The target was an HMA domain-containing protein from a Deltaproteobacteria bacterium: MPRYLHGSRRNMRPIAIVPRPGHDIGIELHDAATCLRNAGIDAHNAASGRAFALIWVDDENVLNAVETLRIAGFQATALTETDVPH
The starting binder was an antibody Fv, with its VH followed by its VL: VH: QVQLVQSGAEVRKPGASVTVSCKTSGYTFTSGGIVWVRQAPGQGLEWMGVILPKYGRTYFAQKFKGRVTLTRDTSTSTVFMELSSLRSDDTAIYYCARLTLGKLGKILGFSLDFWGQGTLVTVSS VL: DIVMTQSPLSLPVTPGEAASISCRSSQSLLVFNVDIGPDWYLQKPGQSPQLLIYLNSTRFTGVPHRFSGSGSGTEFTLKISRVEAEDVGVYYCMQTFSSITFGQGTKVEIK

Here is the predicted structure of the unmutated complex.
Amino acid sequence: MPRYLHGSRRNMRPIAIVPRPGHDIGIELHDAATCLRNAGIDAHNAASGRAFALIWVDDENVLNAVETLRIAGFQATALTETDVPH
Amino acid sequence: QVQLVQSGAEVRKPGASVTVSCKTSGYTFTSGGIVWVRQAPGQGLEWMGVILPKYGRTYFAQKFKGRVTLTRDTSTSTVFMELSSLRSDDTAIYYCARLTLGKLGKILGFSLDFWGQGTLVTVSS
Amino acid sequence: DIVMTQSPLSLPVTPGEAASISCRSSQSLLVFNVDIGPDWYLQKPGQSPQLLIYLNSTRFTGVPHRFSGSGSGTEFTLKISRVEAEDVGVYYCMQTFSSITFGQGTKVEIK
């Protein structure tokens, strides 16, 4: 989560997706977002870099989102606002 | 206090189906998933699938996709595992286990903290 | 899938002796300098598995302090500082970072 978290997105947290070996990070992000959408979990924003992608979800859905993604086979973890790299 | 109580042993012929139930108590049924794991005689533990009981969402190990159905009844806090098209190598003890949140600081993990007693399913001619 | 590989698969021990069980993951479990698992489970003879250690090193409630987990990345170890008769059984490592997979199991028995 970038530096705007308290003013504009207080109730959201980023979930990091580490791409599985041999998988394209953009496809992993798309498929992870689709997985959340199919589970009824709103994804509000997304970004990708070389090593991982980020999906922001409502704070109340963080545990359900991480559980859902991991069980579906994605390498996912929740971050706090201070853990998001630039 | 948390308990998972499974239905009794079953014997089936090849090609049939079997259903094993897992009744939960001592916690809020919708607060965690129920994982199914089997163990063939003399073998290790093998994950089959999971049901997230709040909305009934299911996910399966690839090996079992298409043969396993997981359902739940929230009114009785019970999960059901049905395995179809049985073969002799499906003979195993089938366990349900509660998938629960573990934390170490801000890091999240999911663990199998309570297990049912196991249900022997025997598939023979 | 993340493959979990245990060694040894059989571990005879003398009571009071230390025991060490290795678990190797096919992919790193280290994410942002913290390991996401593994868990360790003990299945005593004739019983269901029971959780011992979660998130690599955290003992589950009621687990004796003689059990400890350590390691990082792809290499993890369960140690039993002084094996007691009640510790016999099969030990499994498990990960839930991506799907659910178990190691093959390590049978600990008194020799």
């Amino acid at each position: 989560m970038p530096r705007y978290l308290h003013g504009s997105r207080r109730n959201m947290r980023p979930i990091a997706i580490v791409p599985r070996p041999g998988h394209d990070i953009g496809i992993e992000l798309h498929d992870a977002a689709t997985c959340l959408r199919n589970a009824g979990i709103d994804a509000h924003n997304a970004a990708s870099g070389r090593a991982f992608a980020l999906i922001w979800v409502d704070d109340e859905n963080v545990l359900n989102a991480v559980e859902t993604l991991r069980i579906a086979g994605f390498q996912a973890t929740a971050l706090t606002e201070t853990d998001v790299p630039h | 206090q948390v308990q998972l109580v499974q239905s009794g042993a079953e014997v089936r012929k090849p090609g049939a189906s079997v259903t094993v139930s897992c009744k939960t108590s001592g916690y809020t049924f919708t607060s965690g998933g129920i994982v199914w794991v089997r163990q063939a005689p003399g073998q290790g533990l093998e994950w089959m699938g999971v049901i997230l009981p709040k909305y009934g969402r299911t996910y399966f190990a690839q090996k079992f996709k298409g043969r396993v159905t997981l359902t739940r009844d929230t009114s009785t806090s019970t999960v059901f595992m049905e395995l179809s098209s049985l073969r002799s190598d499906d003979t195993a003890i089938y366990y349900c286990a509660r998938l629960t949140l573990g934390k170490l600081g801000k890091i999240l993990g999911f663990s199998l903290d309570f297990w049912g007693q196991g249900t022997l399913v025997t598939v023979s001619s | 899938d993340i493959v979990m590989t245990q060694s040894p698969l059989s571990l005879p021990v003398t009571p009071g002796e230390a025991a060490s069980i290795s678990c190797r993951s096919s992919q790193s479990l280290l994410v942002f300098n913290v390991d996401i698992g593994p868990d360790w489970y003990l299945q005593k003879p004739g019983q269901s598995p029971q959780l011992l250690i979660y998130l690599n090193s955290t003992r589950f409630t009621g687990v004796p302090h003689r059990f400890s987990g350590s390691g990082s990345g792809t290499e993890f170890t369960l140690k039993i500082s002084r094996v007691e008769a009640e510790d016999v059984g099969v030990y499994y490592c498990m990960q839930t970072f991506s799907s659910i997979t178990f190691g093959q199991g390590t049978k600990v028995e008194i020799k």

Residues were numbered sequentially along each chain. The site on the target combined a helical face (Asn38 and Ala39, then Leu63, Val66, Glu67, Arg70, Ile71 and Ala72) with neighbouring strands and loops (Ala16, Val18, Phe52, Gly73, Gln75 to Thr77, Leu79 and Thr80). In the starting model VH lay mostly against the helices, while VL covered the strands and loops. Every structure and every verdict on binding here was computed; nothing was measured. Each mutant was built on the best design so far, called the baseline, and replaced it only if predicted to bind better.

The first mutant carried histidine in place of VH Leu52, and was likely a far poorer binder than the baseline. Leu52, in CDR-H2, had rested against the target's Glu67. His52 made only faint contact with Asn64 and Glu67, and VH Leu108 also lost its contact with Leu63. A polar ring probably suited this spot less well than a purely nonpolar side chain.

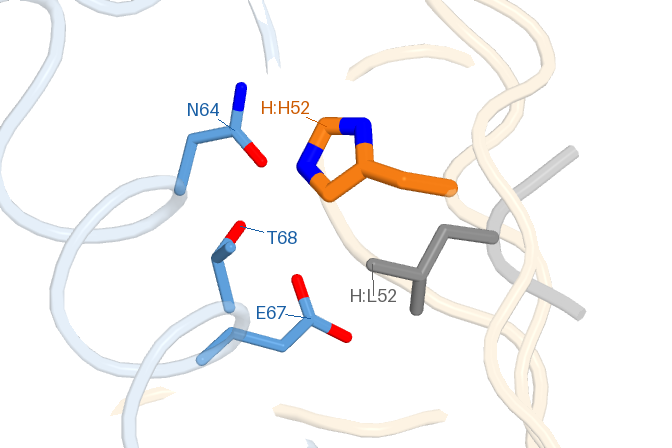
Histidine in place of VH Leu52, with the old side chain in gray, the new one in orange and the target's Asn64, Glu67 and Thr68 in blue. These views use one predicted model apiece and draw its polar contacts as dashes; only those that persist from model to model count as bonds in the text.

The next mutant had two substitutions, isoleucine in place of VH Val50 and alanine in place of VH Leu108. Given this pair, it was expected to fall far short of the baseline in binding the target. Val50 had touched the target's Ile71; Leu108, in CDR-H3, had covered Leu63 while its backbone hydrogen-bonded to Arg70. Neither new residue could be placed reliably in the model. Alanine is much smaller than leucine and may have left Leu63 poorly covered, but the two effects can't be separated.

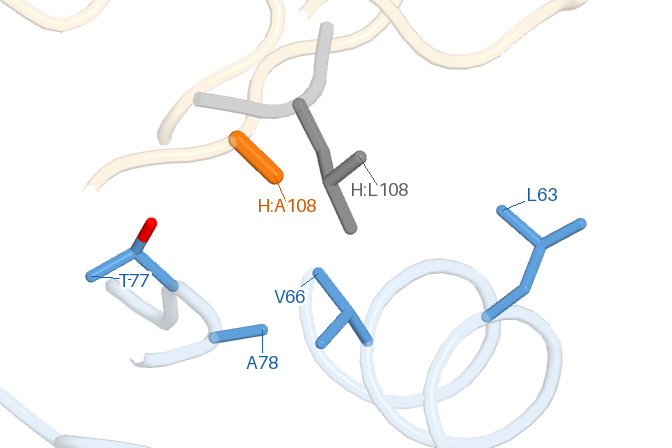
Alanine in place of VH Leu108, near the target's Leu63, Val66, Thr77 and Ala78.

Carrying methionine in place of VL Phe32 and glycine in place of VL Ser98, the next mutant was, by prediction, severely impaired in binding relative to the baseline. Phe32, in CDR-L1, had filled a pocket lined by the target's Ala16, Phe52, Thr77, Leu79 and Pro85. The side chain of Ser98, in CDR-L3, had hydrogen-bonded to the backbone of Gly73. The model settled on no dependable position for either replacement. Methionine has no aromatic ring and glycine no hydroxyl, so either loss could have contributed.

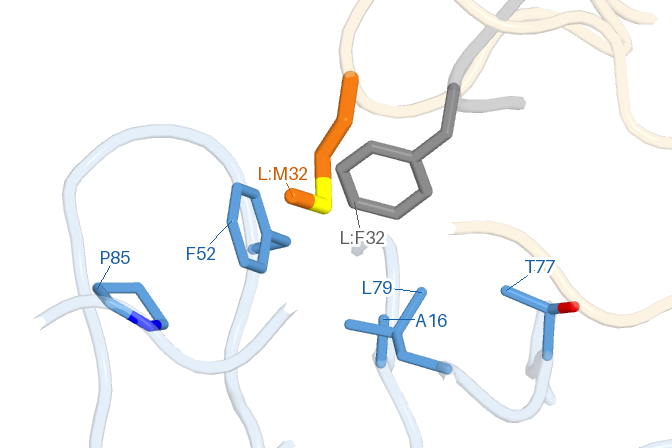
Methionine in place of VL Phe32, beside the target's Ala16, Phe52, Thr77, Leu79 and Pro85.

Isoleucine in place of VH Leu108 and glycine in place of VL Ser99 came next, and this mutant was likely a better binder than the baseline. Ile108 kept both the contact with Leu63 and the backbone hydrogen bond to Arg70. Gly99 kept its own backbone-to-backbone hydrogen bond with Arg70. The one new contact was between VL Phe97 and Arg70, which hardly accounts for the gain. Both substitutions joined the baseline, with no way to say which mattered.

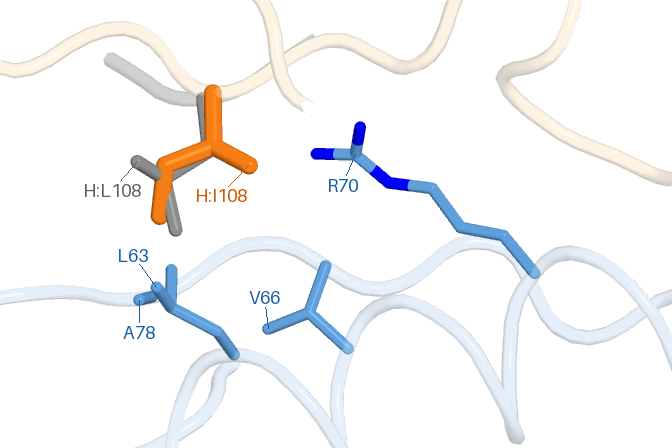
Isoleucine in place of VH Leu108, near the target's Leu63, Val66, Arg70 and Ala78.

Given leucine in place of VL Phe32, the next mutant was expected to fall far short of the baseline in binding the target. Phe32 had reached Ala16, Phe52, Thr77 and Leu79; Leu32 held only Phe52 and Leu79. VL Phe97 also gave up Arg70, though it and Val31 picked up Val18. Leucine is nonpolar too, so the smaller size and missing ring were the likely problem.

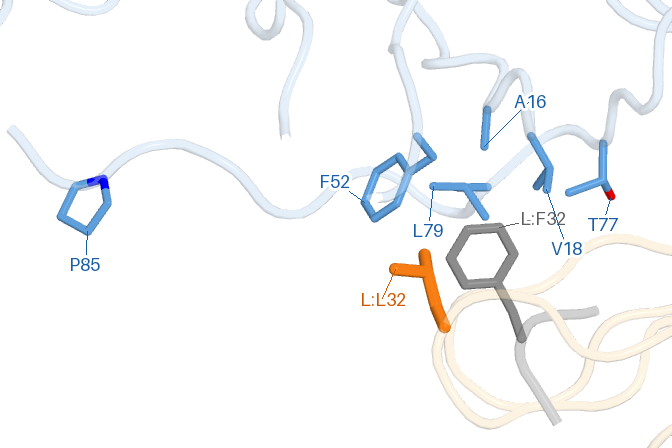
Leucine in place of VL Phe32, with the target's Ala16, Val18, Phe52, Thr77, Leu79 and Pro85.

Carrying tyrosine in place of VL Ser98, the next mutant was predicted to be badly impaired in binding relative to the baseline. The serine side chain had hydrogen-bonded to the backbone of the target's Gly73, and Tyr98 found no trustworthy position there. Tyrosine also has a hydroxyl, so its much greater bulk was probably what the spot could not take.

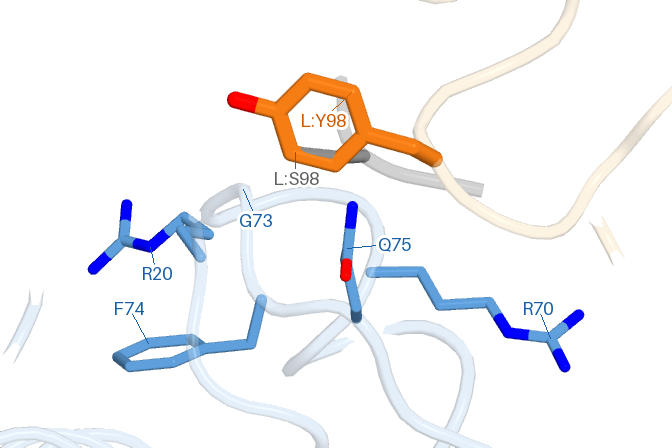
Tyrosine in place of VL Ser98, near the target's Arg20, Arg70, Gly73, Phe74 and Gln75.

With tyrosine in place of VH Arg57, the mutant was likely a far poorer binder than the baseline. In CDR-H2, the Arg57 side chain had hydrogen-bonded to the backbone of Asn38 and lain against Asn38 and Ala39. Tyr57 hydrogen-bonded to the backbone of Ala39 instead and lost Asn38. One hydrogen bond had replaced another, so the penalty may reflect the loss of arginine's longer, charged side chain.

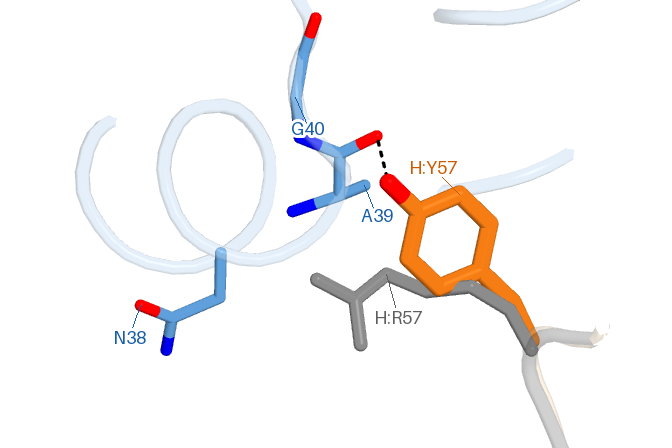
Tyrosine in place of VH Arg57, near the target's Asn38, Ala39 and Gly40.

Leucine in place of VL Phe32 was then combined with glutamate in place of VL Gly99. Given both, the mutant was expected to fall far short of the baseline in binding the target. Leu32 again held only Phe52 and Leu79. Glu99 lost the backbone hydrogen bond with Arg70 and just grazed Arg70 and Ile71, while the whole binder shifted on the target. The leucine alone had already been predicted to cost a great deal, so the glutamate's share is unclear.

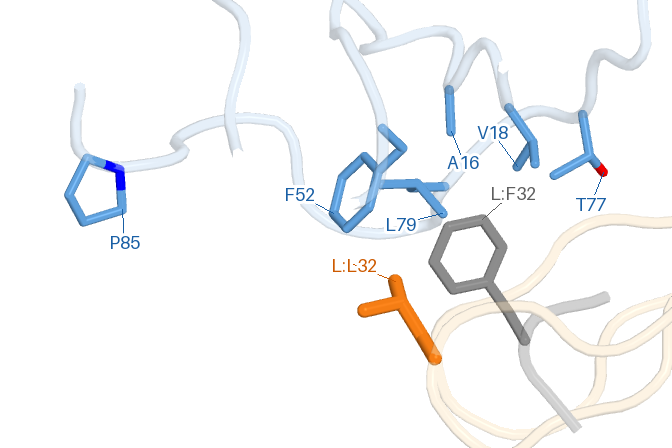
Leucine in place of VL Phe32, here alongside glutamate at VL position 99, with the target's Ala16, Val18, Phe52, Thr77, Leu79 and Pro85.

Carrying serine in place of VH Arg57 and valine in place of VL Phe97, the next mutant was predicted to be greatly impaired in binding relative to the baseline. Ser57 lost the hydrogen bond to Asn38 and kept only a slight touch on Ala39. Phe97 had spanned Arg70, Gln75 and Ala76; Val97 kept Gln75 alone. Both new side chains were shorter, which probably explains the lost reach, but the damage can't be divided between them.

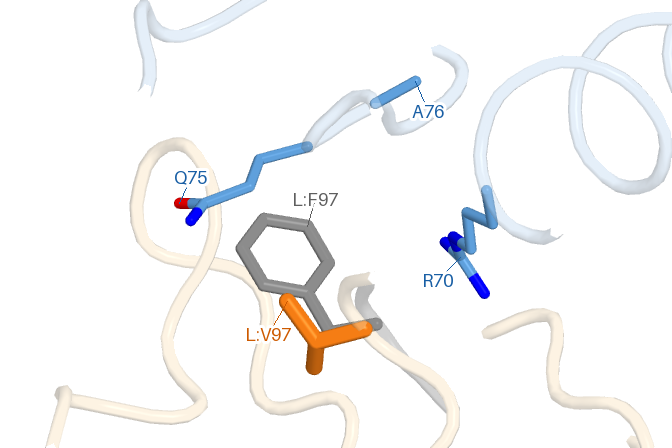
Valine in place of VL Phe97, near the target's Arg70, Gln75 and Ala76.

Tryptophan in place of VL Thr96 gave a mutant that was likely a far poorer binder than the baseline. Thr96, in CDR-L3, had done little more than brush the target's Arg70, and Trp96 could not be placed with confidence. So large a side chain was perhaps too bulky for a position that had contributed little contact.

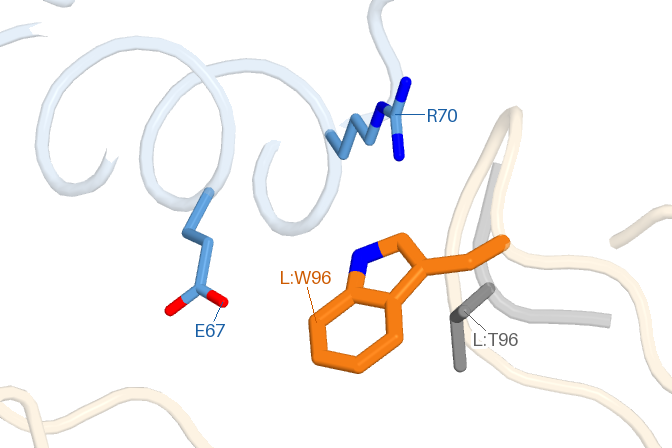
Tryptophan in place of VL Thr96, near the target's Glu67 and Arg70.

Given asparagine in place of VL Phe32 and phenylalanine in place of VL Gly99, the next mutant was expected to fall short of the baseline in binding the target. Asn32 left the pocket's residues and its side chain hydrogen-bonded to the backbone of Asp83. Phe99 kept the backbone hydrogen bond with Arg70 and added contacts with Ile71, Ala72 and Gly73. Those additions apparently did not make up for a small polar group in a mostly nonpolar pocket, though the pair was tested only together.

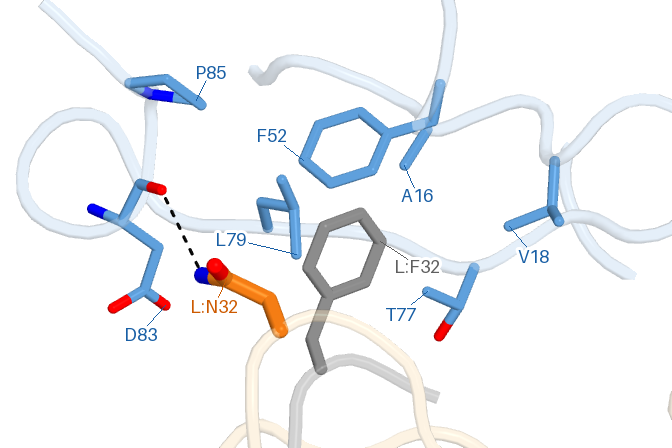
Asparagine in place of VL Phe32, with the target's Ala16, Val18, Phe52, Thr77, Leu79, Asp83 and Pro85.

Carrying arginine in place of VH Tyr59 and tyrosine in place of VL Phe32, the next mutant was predicted to be heavily impaired in binding relative to the baseline. Tyr59, in CDR-H2, had covered Ile71 and Ala72; Arg59 kept only Ile71. Tyr32 kept only Phe52. The binder also shifted, and VH Arg57 lost its hydrogen bond to Asn38. Tyrosine's added hydroxyl may have fitted the pocket poorly, but Arg59 could equally have driven the shift.

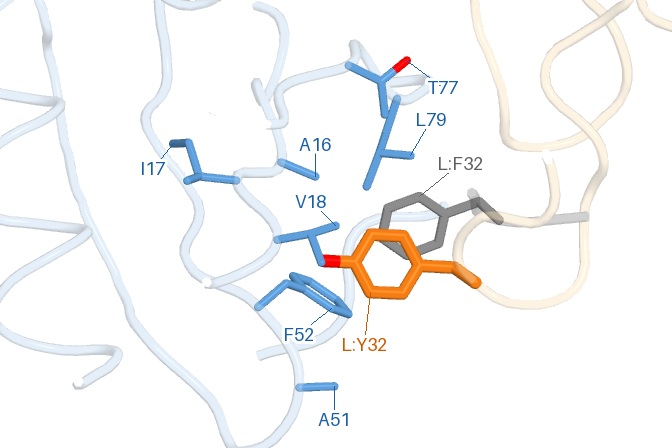
Tyrosine in place of VL Phe32, with the target's Ala16, Ile17, Val18, Ala51, Phe52, Thr77 and Leu79.

With methionine in place of VL Ile100, the mutant was likely a poorer binder than the baseline. Ile100, in CDR-L3, had made no steady contact in the baseline model, and Met100 only skimmed the target's Ile71. The one recorded loss was between VL Phe97 and Arg70. These contacts do little to explain the result.

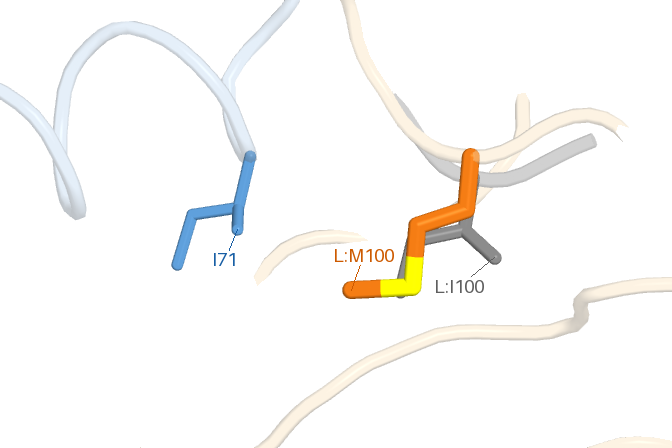
Methionine in place of VL Ile100, near the target's Ile71.

Given proline in place of VL Val31, the next mutant was expected to surpass the baseline in binding the target. Val31, in CDR-L1, had leaned on Thr77, whereas Pro31 touched Val18 and Thr77 only lightly. Its neighbours gained, however: Phe32 reached Val18 and Val34 reached Thr77. Proline is more rigid than valine and may have steadied the loop. It joined the baseline.

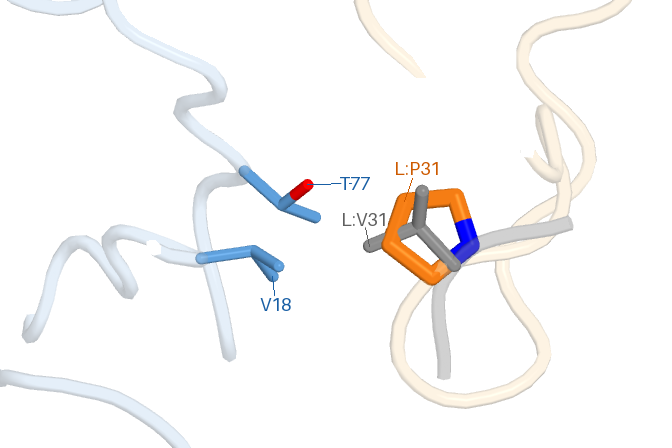
Proline in place of VL Val31, near the target's Val18 and Thr77.

Carrying aspartate in place of VH Lys106 and valine in place of VL Ile36, the next mutant was predicted to be improved in binding relative to the baseline. Lys106, in CDR-H3, had lain against Thr80, which Asp106 scarcely met. Val36, in CDR-L1, kept the contact with Arg70. Nothing in these contacts explains the gain, and the two substitutions entered the baseline together.

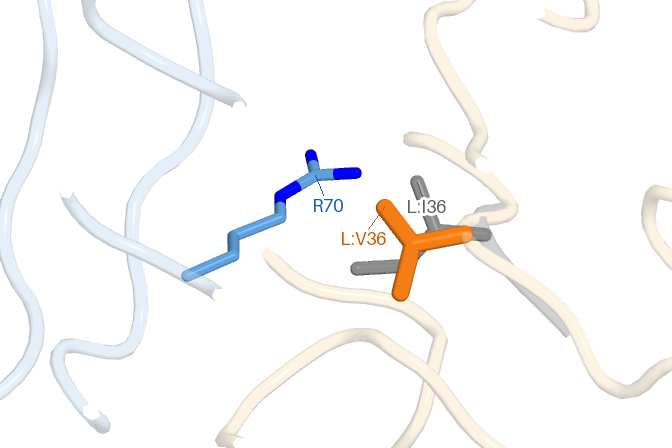
Valine in place of VL Ile36, near the target's Arg70.

Tyrosine in place of VH Arg57 and histidine in place of VL Phe97 made a mutant that was likely a far poorer binder than the baseline. Tyr57 made no steady contact, losing Asn38 and Ala39. His97 kept Gln75 but lost Arg70 and Ala76, and VL Ile100 lost Ile71. Tyr57 had been predicted to be very costly by itself, so the histidine's part remains open, though a smaller, more polar ring may have covered less.

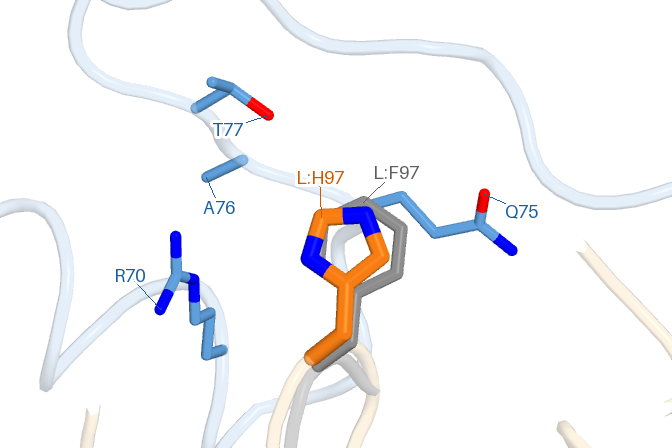
Histidine in place of VL Phe97, near the target's Arg70, Gln75, Ala76 and Thr77.

The overall best was therefore the baseline holding Ile108 and Asp106 in VH and Pro31, Val36 and Gly99 in VL, predicted to bind far better than the start: VH: QVQLVQSGAEVRKPGASVTVSCKTSGYTFTSGGIVWVRQAPGQGLEWMGVILPKYGRTYFAQKFKGRVTLTRDTSTSTVFMELSSLRSDDTAIYYCARLTLGKLGDIIGFSLDFWGQGTLVTVSS VL: DIVMTQSPLSLPVTPGEAASISCRSSQSLLPFNVDVGPDWYLQKPGQSPQLLIYLNSTRFTGVPHRFSGSGSGTEFTLKISRVEAEDVGVYYCMQTFSGITFGQGTKVEIK

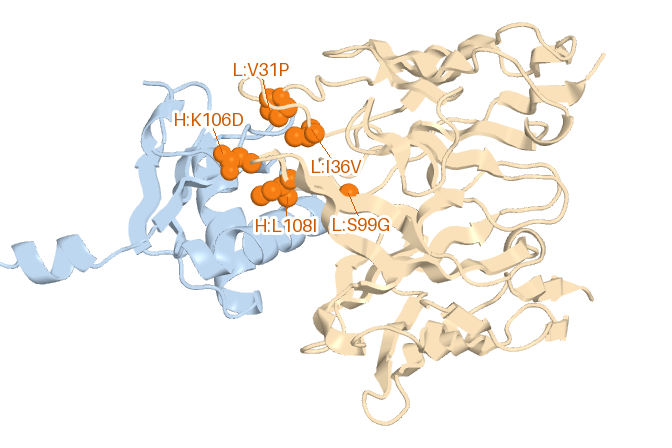
The whole final complex, with the target in pale blue, the binder in pale orange and the side chains that differ from the start as orange spheres.

For this target, the predictions favored a large, nonpolar aromatic ring at VL 32, filling the pocket around Ala16, Phe52, Thr77 and Leu79. Leucine alone was costly there, and methionine, asparagine and tyrosine all appeared in losing pairs. They favored arginine at VH 57, reaching Asn38 and Ala39, and a small serine at VL 98, hydrogen-bonding to Gly73. Against the helix, a nonpolar residue suited VH 52, and a branched nonpolar one, leucine or isoleucine, suited VH 108 over Leu63. Phenylalanine at VL 97 and tyrosine at VH 59 looked valuable, but their replacements were tried only in company. Glycine at VL 99 was compatible with the backbone hydrogen bond to Arg70, and proline at VL 31 was favored on its own. What to avoid, by the same predictions, was bulk at VL 96 and 98, shortened or polar side chains in the VL 32 pocket, and loss of the arginine at VH 57.